Our target is the septum site-determining protein MinC from Bacillota: MVLDRRPPQWSVTPSVSQQNSEERGSVEDSTLLVKRTIRSGQRLHYDGNVVVMGDVNPGAEIVCTGDILVLGSLRGVAHAGAEGKTDAIVFAFRLEPTQLRIAHLISRAPDEKLPQPEGPEVARVVGDRIQLSVYNH

We start from this nanobody, numbered sequentially along its chain: QVQLVESGGGLVQAGGSLRLSCAASGITSSIYTYGWYRQAPGKERELVAGISVKKGYTYYADSVKGRFTISRDNAKNTVYLQMNSLKPEDTAVYYCAALAFRGGIKEYWGQGTQVTVSS

Every structure and outcome here comes from computation rather than experiment.

## K54D

We begin in the binder's CDR2, where K54 rests against target E83, and swap in aspartate. Predicted affinity after K54D is sharply reduced. The variant has no reliable bound pose, plausibly because a negative charge now faces an acidic neighbour.

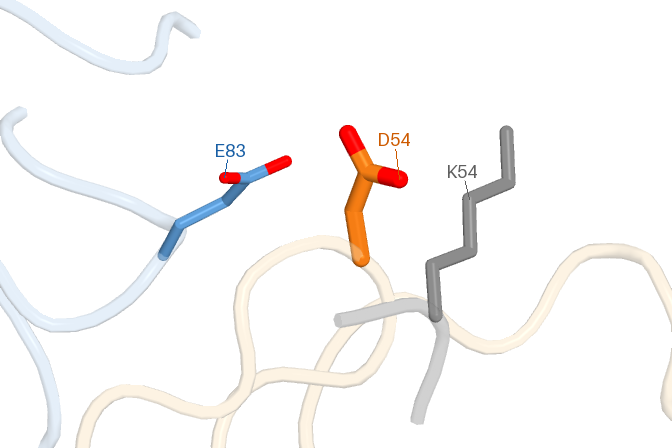
K54D beside target E83, with the old side chain in gray, the new one in orange and the target in blue. Throughout, dashed lines are the polar contacts of just the one model drawn; the text counts only contacts that most of the models share.

## I105L

In CDR3, binder I105 touches target V63 and hydrogen bonds through its backbone to target E61. We change it to leucine, and the computed verdict is that I105L stabilizes binding, so it joins the working design. The contacts stay the same and do not explain the gain. Perhaps leucine, branching farther from the backbone, fits more comfortably.

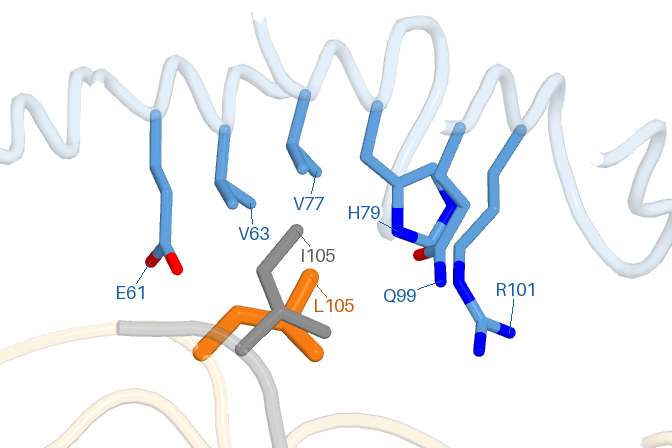
I105L among target E61, V63, V77, H79, Q99 and R101.

## Y57R

Next, binder Y57, which lies against G84 in a target loop, becomes arginine. With Y57R, predicted binding improves greatly, and we carry it forward alongside I105L. The arginine still meets G84, and its backbone now hydrogen bonds to target H104. A more flexible side chain may let CDR2 settle better against these loops.

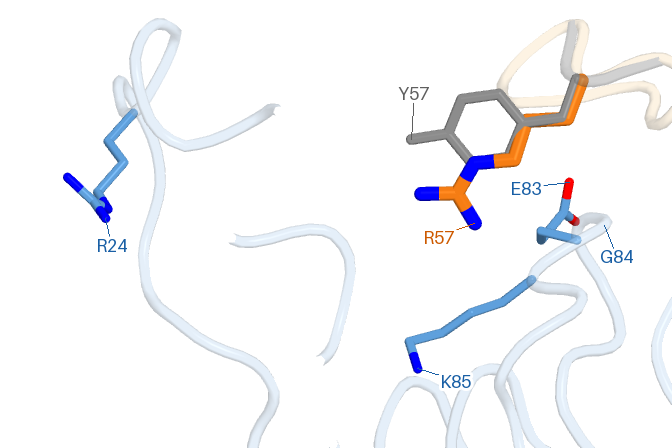
Y57R with target R24, E83, G84 and K85.

## L105V

Back at binder L105, whose backbone bonds to target E61, we try valine. Modelled binding moves steeply downward, so leucine stays. The E61 bond survives, but binder R57 loses its bond to target H104, and binder F101 loses touch with target L44. A shorter side chain here may shift how the whole nanobody sits.

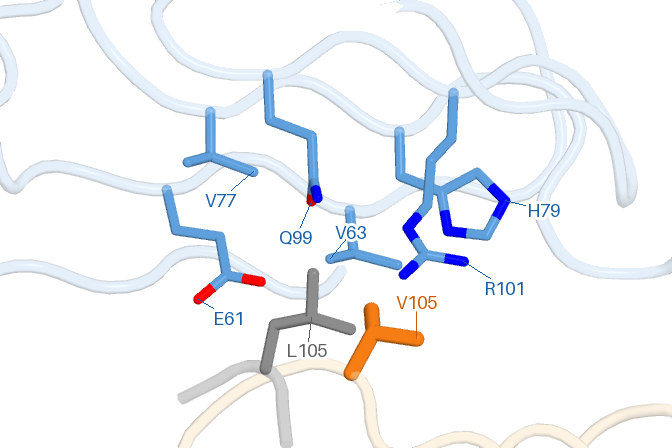
L105V among target E61, V63, V77, H79, Q99 and R101.

## F101R

Binder F101 in CDR3 lies across the target's strand residues R43, L44, H45 and V63. The F101R variant is predicted to engage the target far less strongly than the working design does. No dependable pose emerges. Arginine likely gives up the ring's packing while bringing positive charge near target R43.

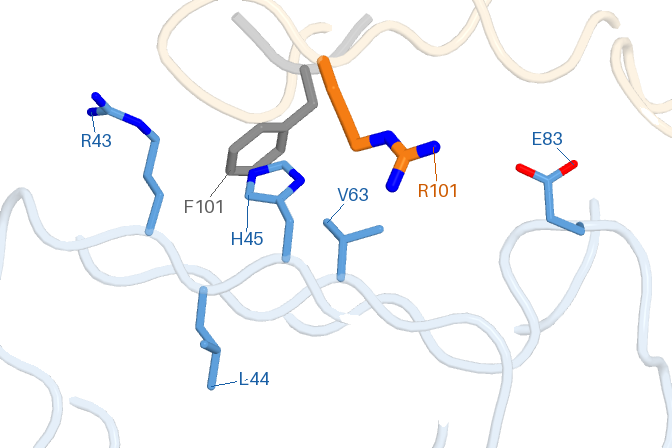
F101R with target R43, L44, H45, V63 and E83.

## Y32L

In CDR1, binder Y32 nestles against target V63, H79 and A82 and hydrogen bonds to H79. The Y32L mutation greatly decreases the binder's computed affinity. Its placement becomes uncertain, so we can only infer the reason: leucine is hydrophobic, but offers neither the broad ring nor the hydroxyl.

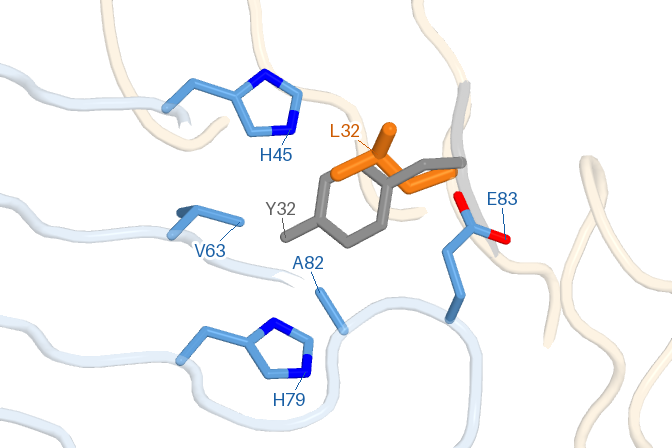
Y32L, laid onto the earlier design's pose, with target H45, V63, H79, A82 and E83.

## Y59I

Now isoleucine replaces binder Y59, a CDR2 residue leaning on the target's H104 and L105. Expected affinity after Y59I is much reduced. The isoleucine touches target T86 and H104. Binder Y37 and I51 gain hydrogen bonds with H104 while R57 loses its own, and binder L47 reaches target L105. The new contacts apparently reflect a rearrangement that cannot make up for the missing tyrosine.

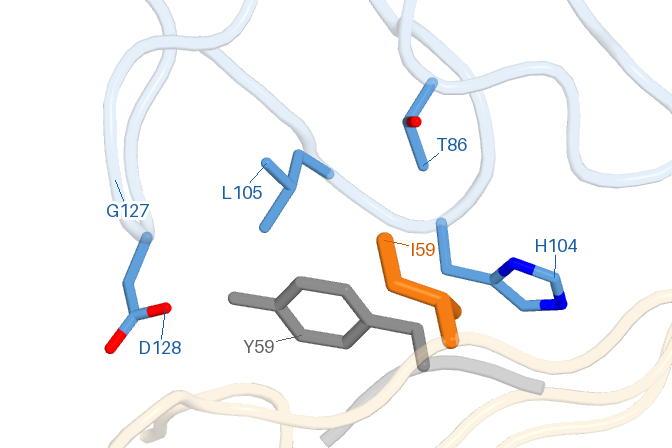
Y59I near target T86, H104, L105, G127 and D128.

## G104S

Binder G104 in CDR3 only grazes target R43 and E61, and we make it serine. The computed verdict on G104S is strongly destabilizing for binding. Serine presses against R43, but neighbouring binder G103 loses its backbone hydrogen bond to that residue. Glycine probably permits the loop shape that this bond requires.

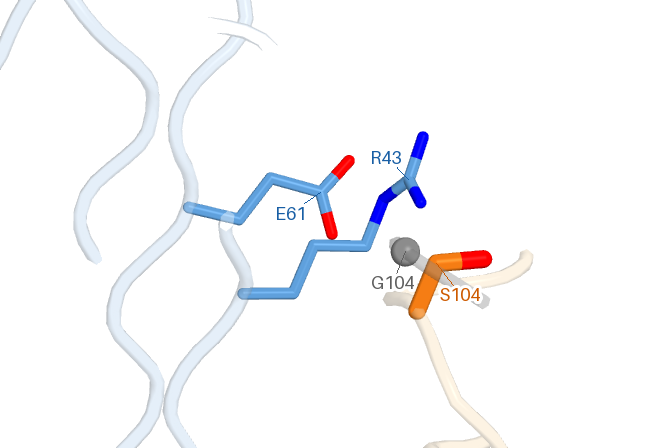
G104S beside target R43 and E61.

## Y32S

We return to binder Y32, with its ring on target V63, H79 and A82, and try serine. With Y32S, predicted binding weakens severely, and no clear pose is found. Serine keeps a hydroxyl but lacks the reach. Together with the leucine variant, this suggests that neither a small polar group nor aliphatic bulk can stand in for tyrosine.

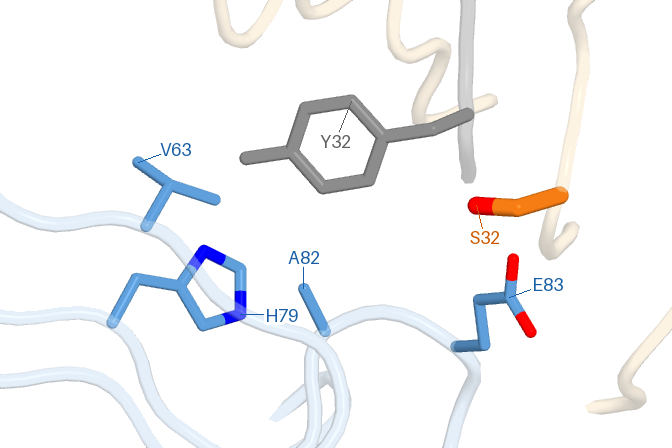
Y32S with target V63, H79, A82 and E83.

## G50T

Binder G50 in CDR2 makes only glancing contact with target H104. On changing it to threonine, modelled binding heads sharply downward. Threonine hardly engages H104 either, while binder T33 and R57 lose their bonds to it and binder Y59 leaves target L105. The added bulk seems to crowd the space around the histidine.

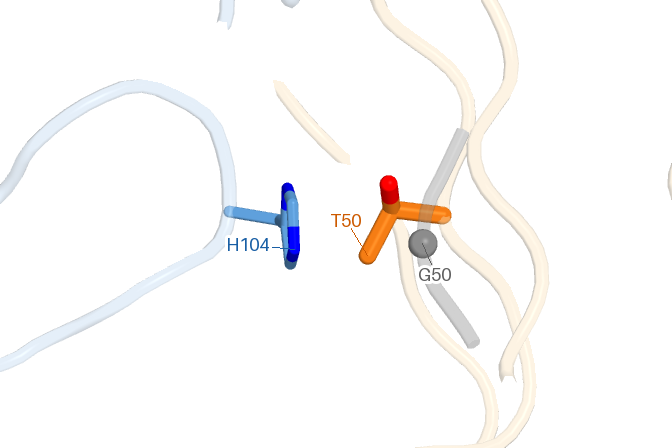
G50T next to target H104.

## L105D

Here aspartate replaces binder L105, the backbone partner of target E61. The L105D variant is expected to hold the target far less tightly than the working design. Aspartate keeps the backbone bond, touches target V63 and even hydrogen bonds to target H79, but its charge sits close to E61. Meanwhile binder Y32 loses target V63, and binder F101 loses target R43 and L44. Repulsion and disturbed packing probably outweigh the new bond.

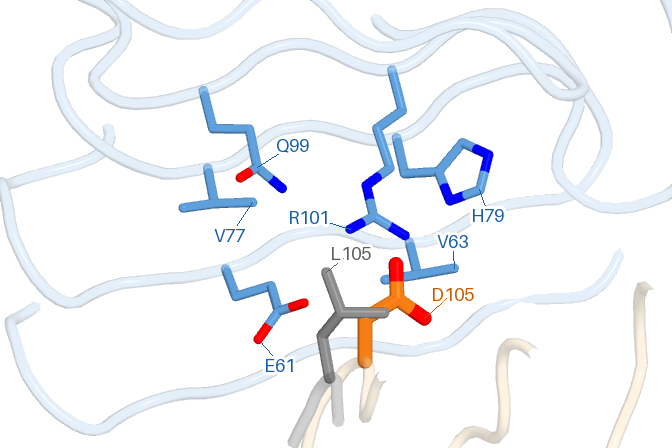
L105D among target E61, V63, V77, H79, Q99 and R101.

## S52A

Binder S52 in CDR2 touches target E83 and hydrogen bonds to its backbone. The S52A mutation leaves predicted affinity about the same, and the working design keeps serine. Alanine still touches E83, although that hydrogen bond disappears, as does the one from binder R57 to target H104. Neither seems essential, which cautions us against crediting the Y57R gain to its backbone bond alone.

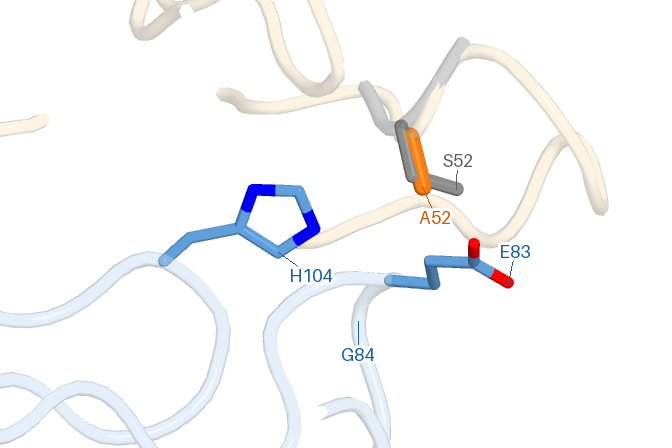
S52A with target E83, G84 and H104.

## F101I

Next we put isoleucine at binder F101, whose ring spans target R43, L44, H45 and V63. Computed affinity after F101I is greatly reduced. Isoleucine retains H45 and V63 but no longer reaches R43 or L44. Being hydrophobic is apparently not enough on a surface that suits a broad, flat side chain.

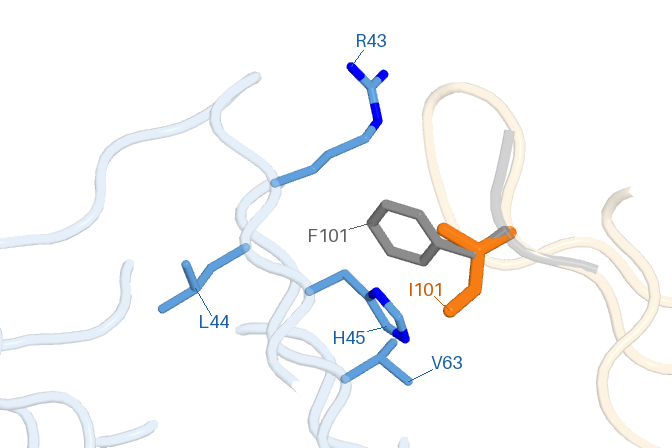
F101I against target R43, L44, H45 and V63.

## L99D

Binder L99 in CDR3 rests on the target's R101, and we exchange it for aspartate. The prediction is that L99D heavily destabilizes binding. You might have pictured a salt bridge, but there is no trustworthy pose. Target R101 already pairs with binder E107 in the starting design, and leucine may serve by covering the arginine's nonpolar stretch.

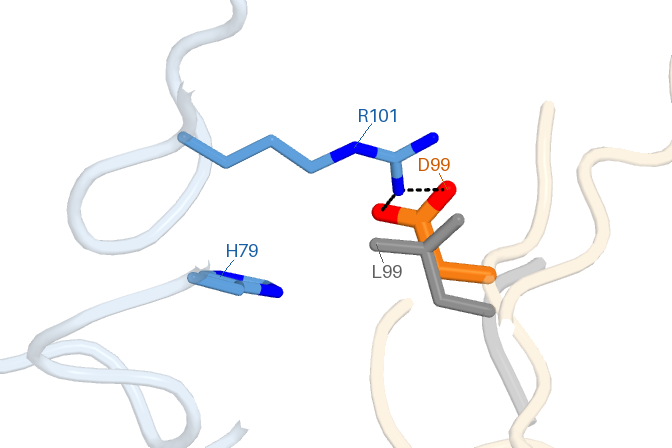
L99D near target H79 and R101.

## F101Y

What about adding a hydroxyl to binder F101, where it covers target R43, L44, H45 and V63? With F101Y, modelled binding weakens dramatically. Tyrosine keeps only H45 and V63, binder Y32 slips off V63, and binder R57 loses its bond to target H104. The site seems to have little tolerance for the extra length or polarity.

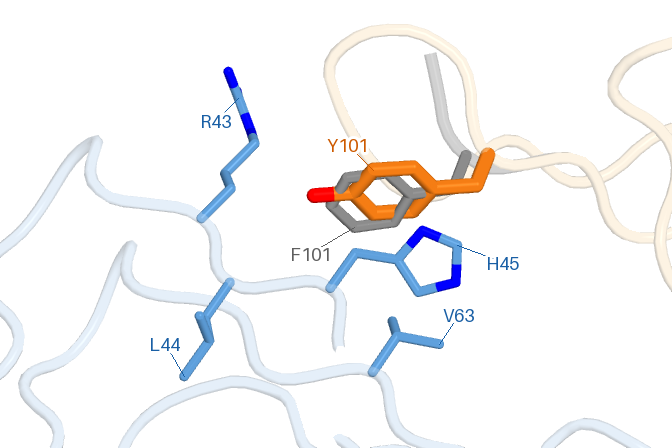
F101Y against target R43, L44, H45 and V63.

## T33Q

In CDR1, binder T33 hydrogen bonds to target H104, and we lengthen it to glutamine. Predicted binding moves upward, and T33Q enters the working design. Glutamine lies against H104 and hydrogen bonds to the backbone of target A82 and A103. Elsewhere, binder K55 now touches target E83, and binder L105 regains contact with target V63. The longer side chain likely brings its amide to backbone groups that threonine cannot reach.

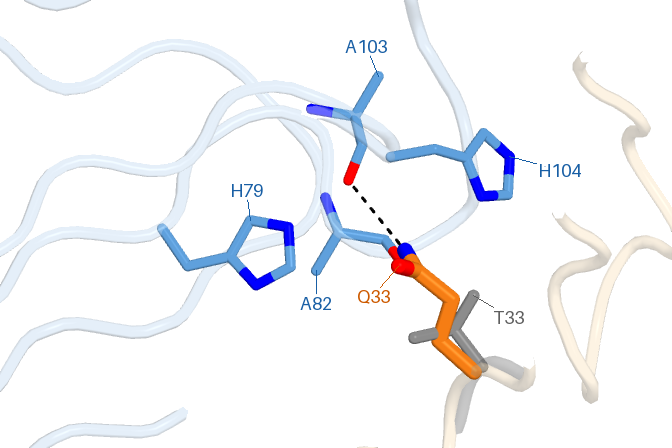
T33Q with target H79, A82, A103 and H104.

## What the predictions favor

The best design overall is T33Q+Y57R+I105L, predicted to bind far better than the start and modelled with a confident interface.

Its sequence is: QVQLVESGGGLVQAGGSLRLSCAASGITSSIYQYGWYRQAPGKERELVAGISVKKGRTYYADSVKGRFTISRDNAKNTVYLQMNSLKPEDTAVYYCAALAFRGGLKEYWGQGTQVTVSS

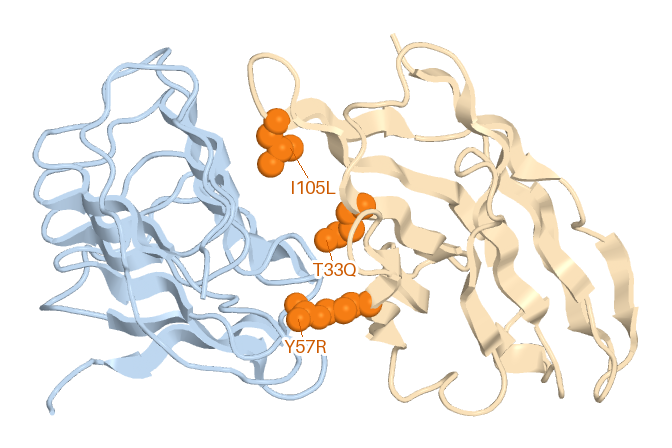
The final complex, with the target in pale blue, the binder in pale orange and the side chains changed by T33Q+Y57R+I105L as orange spheres.

So what does MinC want from a binder? On the target's strands, around V63, the predictions favor closely fitted packing: tyrosine at binder position 32, phenylalanine at 101 and leucine at 105. They also favor leucine at binder 99, against target R101, and glycine at binder 104, where CDR3 makes backbone bonds to target R43 and E61. Binder E107 forms salt bridges with target R101 and R108, though no variant tests it.

Along the target's loops, around E83 and H104, they favor long polar side chains on the binder: glutamine at 33, arginine at 57 and lysine at 54, which pairs with target D47 in the final model. Tyrosine at binder 59 and glycine at 50 suit the space around H104, while 52 accepts serine or alanine.

The predictions argue against acids near target E61 or E83 or at binder 99, against adding bulk at those glycines, and against replacing the rings at binder 32, 59 and 101, even when the replacement brings new contacts.